# Fitting a minibinder to an Agrococcus sigma subunit

A binder at this site had to cover a patch of aliphatic and aromatic side chains while accommodating the acids and bases around it. Burying nonpolar surface is generally favorable, whereas burying an unpaired charge is costly. The target was the RNA polymerase subunit sigma from Agrococcus, possibly just one domain of it.

Target sequence: MAAHWEQVVTRLVAERGAALTRYAALLCGDDEEARDLVQDALAATFGRLRNGFEVEQAEAYVRRAIANRFLDRARRRQRWQRIRPLVVPHERLDSGSTLTGAHLDMAARLERLSPRERACIVLRYYEDRSVDETAKELGIAPGSVKRYVSDAMRKLREQIATEDAGGAS

Starting minibinder, 79 residues: SEDEEEQEEIEEELEKVLVEQFGMSEEEAKEIVEKIKKIIENHDPDEAFEKAFRLFFKLPPAFYGSIDELLKLVARFLR

Predicted complex (target, then binder):
């Protein structure tokens, strides 16, 4: 007989695992990292539930954990990058992804945004979170969310304008 | 005029992409195109682009491969 928290986690993985992985992949742009992010977030949720903390909206908690772990990894990567050159793995996004074709195009564009810009865009528009909800989930001010979204939209519009003006052959 | 002809061409292309690549009926696609026209009419170009992005980003995942095409058409509309 499984404990209540085990039933919650088992159902979450079975019913929402694919959606959580797609969400993580939009954030990080890499399927392997996305699966790692999901596993880490689930483990954190297991730890809280197992230790008696009540998590009334387990999926929301997992999604918040994914976003925050992504941002933590991105901060560490940026420090490391200042020491060593970063190779942009464009081909990883194009090969063997859990993302659909539309998500592949968007994932590549989102990679050109800062990690905070990317997290704000995904939460605001993919997850349909309000500015206040996004701010709460990321632990930043609502004004910062608005600035990150504004900067992200400008960058996305500039990318598209450049490609259109170029008349690619 | 040339501006009106270009706008009509962009509207027809938006409708085509929505029908052919997103699986919408012609009626559904026309409703989306009308929303885009209202967004463009009522907002400055940056805000219109953001609102169009939000609208398209919510489309079903199976058809997301065409979001770039939709955004390129909106960017032409905003010129």
């Amino acid at each position: 007989m499984a404990a209540h928290w085990e039933q919650v986690v088992t159902r979450l993985v079975a019913e929402r695992g694919a959606a959580l992985t797609r969400y993580a992949a939009l954030l990080c742009g890499d399927d392997e990292e996305a699966r790692d992010l999901v596993q880490d977030a689930l483990a954190a949720t297991f730890g809280r539930l197992r230790n008696g903390f009540e998590v009334e909206q387990a999926e929301a908690y997992v999604r918040r954990a994914i976003a925050n772990r992504f941002l933590d990894r991105a901060r560490r990567r940026q420090r490391w990058q200042r020491i060593r050159p970063l190779v942009v793995p464009h081909e990883r996004l194009d090969s063997g992804s859990t993302l659909t074709g539309a998500h592949l195009d968007m994932a590549a564009r989102l990679e050109r945004l800062s990690p905070r810009e990317r997290a704000c865009i995904v939460l605001r528009y993919y997850e349909d979170r309000s500015v206040d909800e996004t701010a709460k989930e990321l632990g930043i001010a609502p004004g910062s969310v608005k600035r990150y979204v504004s900067d992200a939209m400008r960058k996305l519009r500039e990318q598209i304008a450049t490609e259109d003006a170029g008349g690619a052959s | 005029s040339e501006d009106e002809e270009e706008q009509e061409e962009i509207e027809e292309e938006l409708e085509k992409v929505l029908v052919e690549q997103f699986g919408m009926s012609e009626e559904e696609a026309k409703e989306i195109v009308e929303k885009i026209k209202k967004i463009i009419e009522n907002h400055d170009p940056d805000e219109a682009f953001e609102k169009a992005f939000r609208l398209f980003f919510k489309l079903p995942p199976a058809f997301y491969g065409s979001i770039d095409e939709l955004l390129k058409l909106v960017a032409r509309f905003l010129r």

The binder faced the target mainly with its third and fourth helices. All structures and outcomes here were computed, and none was confirmed by experiment. Each design was made from the running best and compared with it, and mutations always refer to the binder.

## Design 1: F53D and A75Y

Phe53, in helix 3, lay against target Met106, Ile121, Tyr125, Met153 and Leu156, while Ala75, in helix 4, grazed Ile160. The pair was predicted to weaken binding greatly and was dropped. No reliable pose emerged. A carboxylate would suit that nonpolar pocket poorly, although the bulky tyrosine may share the blame.

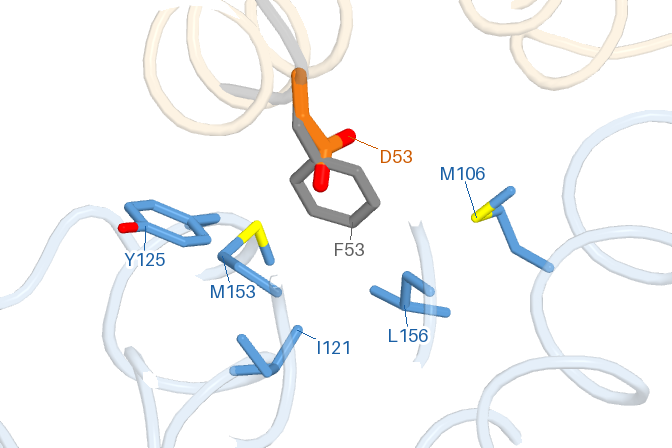
F53D overlaid on the earlier pose, with the old side chain gray, the new one orange, and target Met106, Ile121, Tyr125, Met153 and Leu156 blue. Each close-up shows one of several predicted models, with close polar atoms joined by dashes; the text follows the consensus of the predictions, so the two can differ.

## Design 2: R76I

Arg76, in helix 4, made only glancing contact with target Asp164. Isoleucine came out behind in the prediction and was not kept. The complex could not be placed with confidence. Losing a positive charge near the aspartate may have mattered, but so faint a contact explained little.

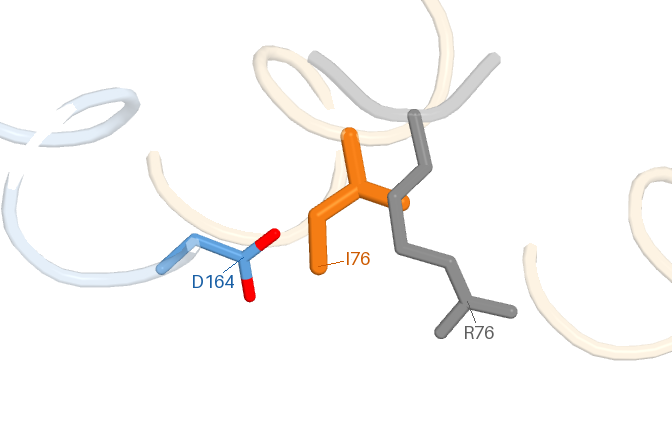
R76I beside target Asp164.

## Design 3: R54H and F63H

In helix 3, Arg54 rested on target Tyr125, close to the similarly charged Arg124, and Phe63 brushed Ala102. Together the mutations were expected to enhance affinity, and this became the running best. His54 kept the Tyr125 contact and hydrogen-bonded to Asp128, while His63 skimmed Gly101 and Ala102. Relief of charge repulsion was a plausible cause, though neither mutation was tested alone.

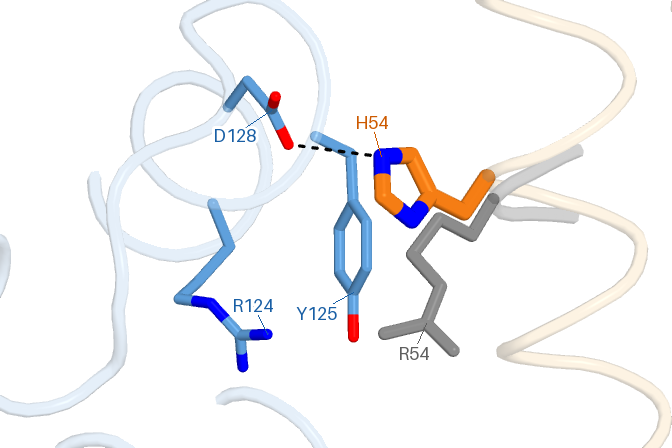
R54H with target Arg124, Tyr125 and Asp128.

## Design 4: F49A and I67L

Phe49, in helix 3, covered target Met153, Leu156, Arg157 and Ile160, and Ile67, in helix 4, lightly touched Met106. The modelled interaction got much weaker, so both mutations were discarded. No dependable pose was found. Removing the ring probably left a nonpolar gap, but a contribution from the leucine could not be excluded.

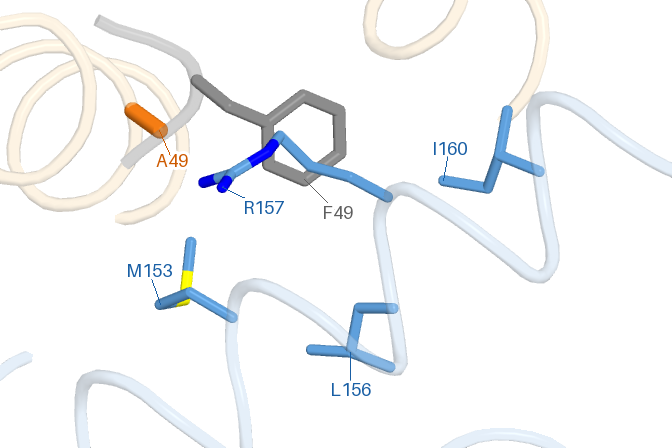
F49A with target Met153, Leu156, Arg157 and Ile160.

## Design 5: L71G

Leu71, in helix 4, leaned on target Met106. Glycine was predicted to be strongly deleterious and was rejected. The binder's placement became uncertain. Glycine offers no side chain to bury and tends to destabilize helices, and either effect could have been responsible.

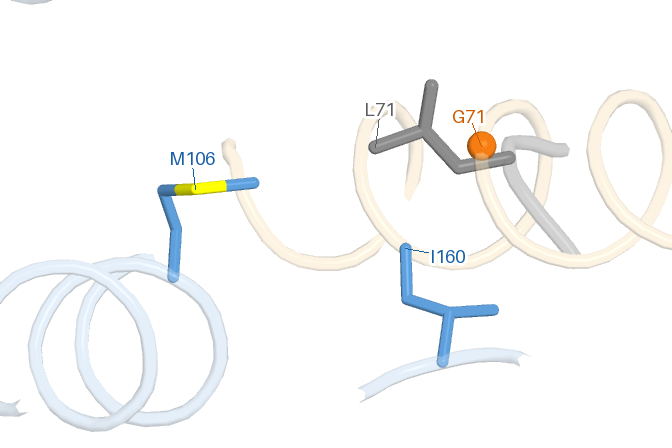
L71G with target Met106 and Ile160.

## Design 6: Y64N

Tyr64, in the loop between helices 3 and 4, just reached target Ala102. Asparagine was predicted to strengthen binding and joined the running best. It made no consistent contact itself, but binder Phe22 now met Ala102, and binder Pro61 met Thr100 and His103. The smaller side chain may have let its surroundings settle against the target.

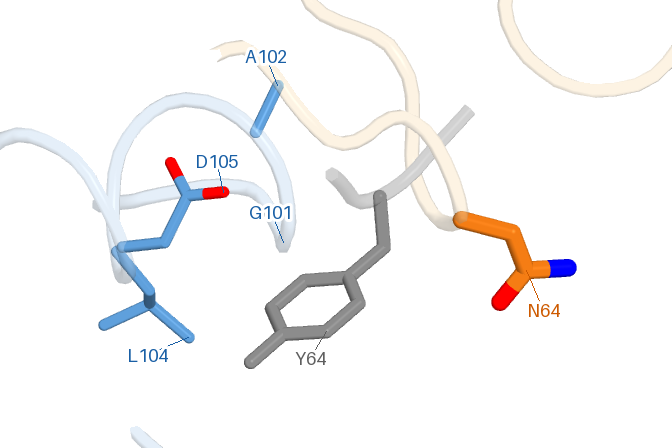
Y64N with target Gly101, Ala102, Leu104 and Asp105.

## Design 7: F57D

Phe57, in helix 3, sat among target Leu26, Met106, Tyr125 and Tyr126. Aspartate was expected to reduce affinity sharply and was not carried forward. It retained only Tyr126, and binder His54 and Lys58 lost their hydrogen bond and packing, respectively, with Asp128. A short, charged side chain was probably a poor match for this greasy surface.

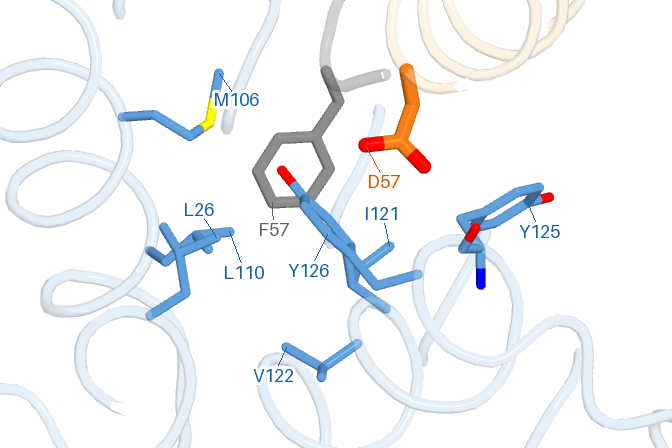
F57D with target residues including Leu26, Met106, Tyr125 and Tyr126.

## Design 8: K58I

Lys58, in helix 3, formed a salt bridge with target Asp128 and a hydrogen bond to the Tyr126 backbone. This design came out behind in the prediction, so lysine stayed. Isoleucine found no lasting partner, and the hydrogen bond from binder His54 to Asp128 also disappeared. This polar edge apparently favored a long, positively charged donor.

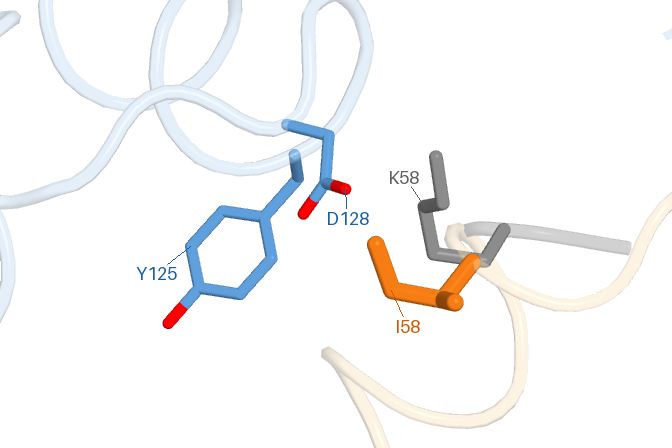
K58I with target Tyr125 and Asp128, the old binder overlaid on the new pose.

## Design 9: P60L and A75V

Pro60, in helix 3, had no regular contact with the target, and Ala75 sat at the fringe of Ile160. The combination was predicted to be beneficial and became the running best. Leu60 nestled among target Leu26, Ala102, His103, Met106 and Tyr126, while Val75 engaged Ile160 and Ala161. Both added nonpolar contact, and replacing proline may have steadied the helix, so the credit could not be divided.

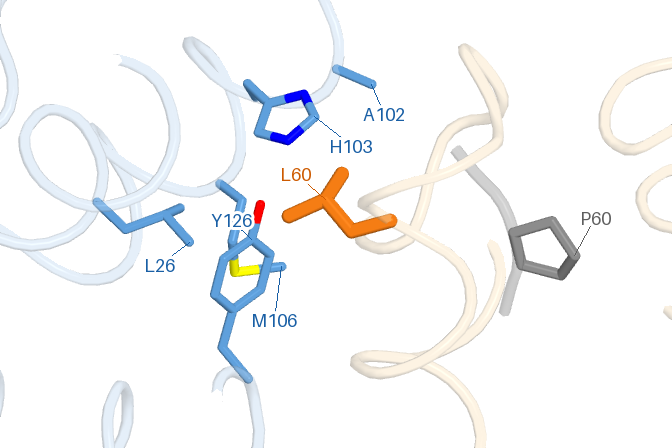
P60L with target Leu26, Ala102, His103, Met106 and Tyr126, the old binder overlaid on the new pose.

## Design 10: N64Y

Binder Asn64 by now rested against target Thr100. Restoring tyrosine was predicted to weaken binding substantially, and asparagine was retained. The ring again only skimmed Ala102. Together with design 6, this suggested that a bulky aromatic fitted this loop poorly, although the contacts did not explain the size of the effect.

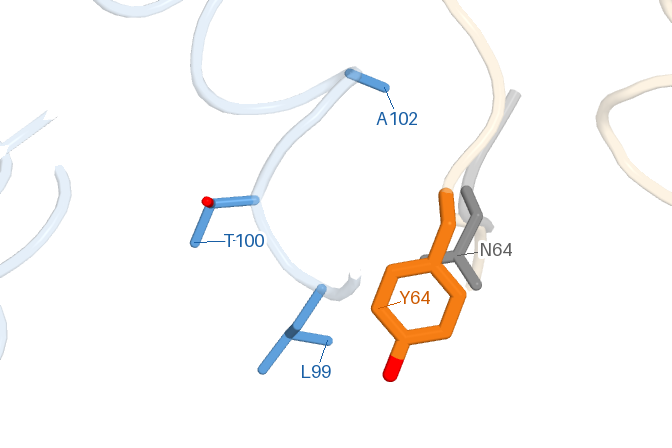
N64Y with target Leu99, Thr100 and Ala102.

## Design 11: A52S

Ala52 lay in helix 3 without a persistent target contact. Serine was predicted to be neutral, leaving the running best unchanged. It likewise stayed out of the interface, which probably explained the tolerance. A hydrogen bond appeared between binder Asn64 and target Thr100 without evident benefit.

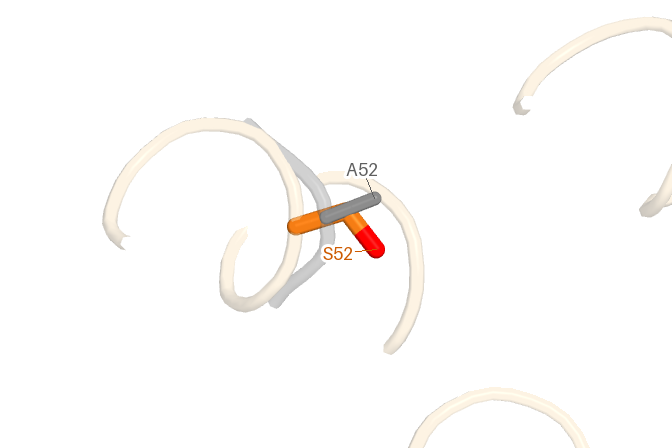
A52S, with no target residue near enough to draw.

## Design 12: I32T and K51R

Neither Ile32, in helix 2, nor Lys51, in helix 3, consistently touched the target. The modelled interaction stayed about the same, and the pair was not adopted. Both replacements remained clear of the target, so they presumably had little influence on it.

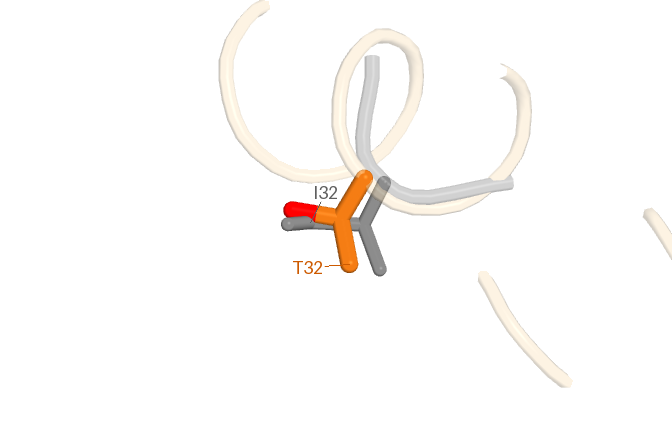
I32T, with no target residue within drawing range.

## Design 13: L60T and K72Q

Leu60 occupied the pocket lined by target Leu26, Ala102, His103, Met106 and Tyr126. Lys72, in helix 4, lay on Ile160 near the positive Arg109. These mutations were expected to reduce affinity and were set aside. Gln72 kept Ile160 and removed the like-charge pairing, but Thr60 lost hold of the pocket. That loss was the likelier cause, though it was not isolated.

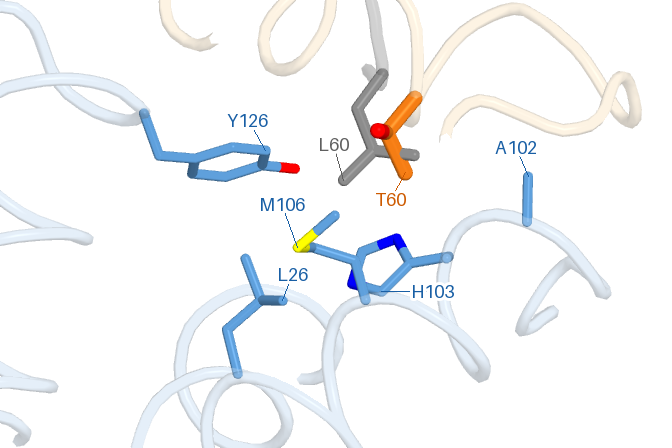
L60T with target Leu26, Ala102, His103, Met106 and Tyr126.

## Design 14: F53W

Phe53 still sat against target Met106, Ile121, Tyr125, Met153 and Leu156. With tryptophan the modelled interaction got weaker, so phenylalanine remained. The indole kept those partners and added Leu110, but binder Phe57 lost contact with Ile121. The larger ring may have crowded its neighbor in an already filled pocket.

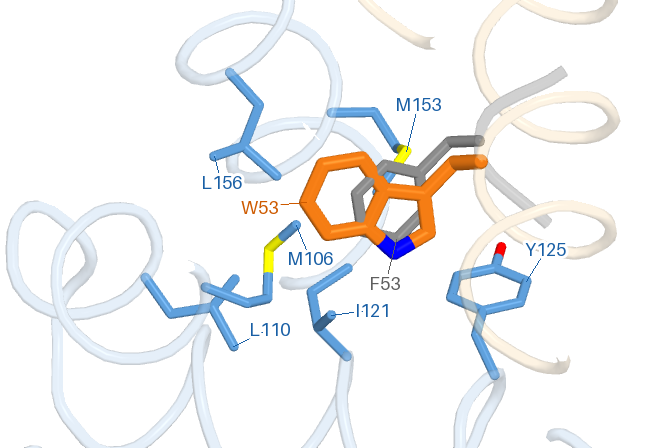
F53W with target Met106, Leu110, Ile121, Tyr125, Met153 and Leu156.

## Design 15: F57M

Phe57 now contacted target Leu26, Met106, Ile121, Tyr125 and Tyr126. Methionine came out ahead in the prediction and entered the running best. It held Met106, Tyr125 and Tyr126, while binder Asn64 gained hydrogen bonds to the backbone of Gly101 and Ala102. Unlike aspartate, methionine preserved the nonpolar character, and its flexibility may have allowed a better fit than the rigid ring.

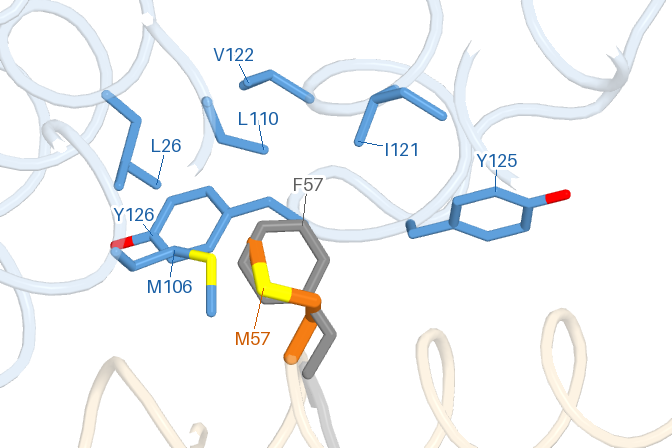
F57M with target residues including Leu26, Met106, Ile121, Tyr125 and Tyr126.

## Design 16: P61K

Pro61, in helix 3, rested against target Tyr126. Lysine was predicted to strengthen binding and was kept. It preserved that contact and formed a salt bridge with Glu127, despite approaching the target's Arg63. Binder Asn64 traded its backbone hydrogen bonds for one to His103, and Leu71 regained Met106. The new charge pair probably outweighed the nearby repulsion.

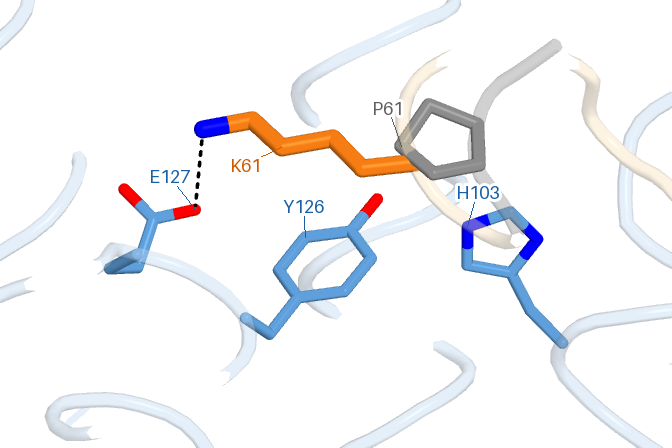
P61K with target His103, Tyr126 and Glu127.

## What this target wants from a binder

Design 16 was the best overall, carrying R54H, F57M, P60L, P61K, F63H, Y64N and A75V. It came out far ahead of the start in the prediction, with a confidently modelled interface.

Final sequence: SEDEEEQEEIEEELEKVLVEQFGMSEEEAKEIVEKIKKIIENHDPDEAFEKAFHLFMKLLKAHNGSIDELLKLVVRFLR

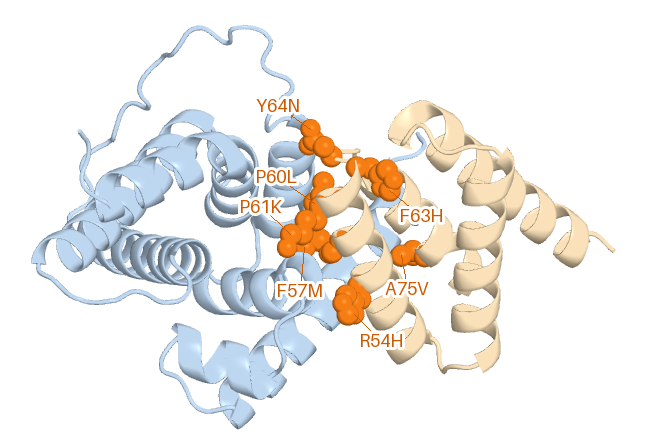
The final complex, with the target pale blue, the binder pale orange and side chains that differ from the start as orange spheres.

The predictions favored a nonpolar core of well-fitted side chains. Phe49 and Phe53 covered the patch around target Met153 and Leu156, with flexible Met57 against Tyr125 and Tyr126 and Leu60 beside Leu26. Leu71 and Val75 extended the core over Ile160. The evidence for Phe49, Leu60 and Val75 came only from paired mutations.

At the rim, the predictions favored polar partners: binder Lys58 and His54 near target Asp128, Lys61 for Glu127, Arg76 near Asp164, and a compact Asn64 in the loop. Binder Asp46, Asp68 and Arg79 formed salt bridges with Arg157, Arg109 and Asp164, respectively, but were never varied.

The changes the predictions argued against were carboxylates in the core, stripped-down nonpolar side chains, isoleucine in place of the basic residues at 58 or 76, and excess bulk such as tryptophan at 53 or tyrosine at 64.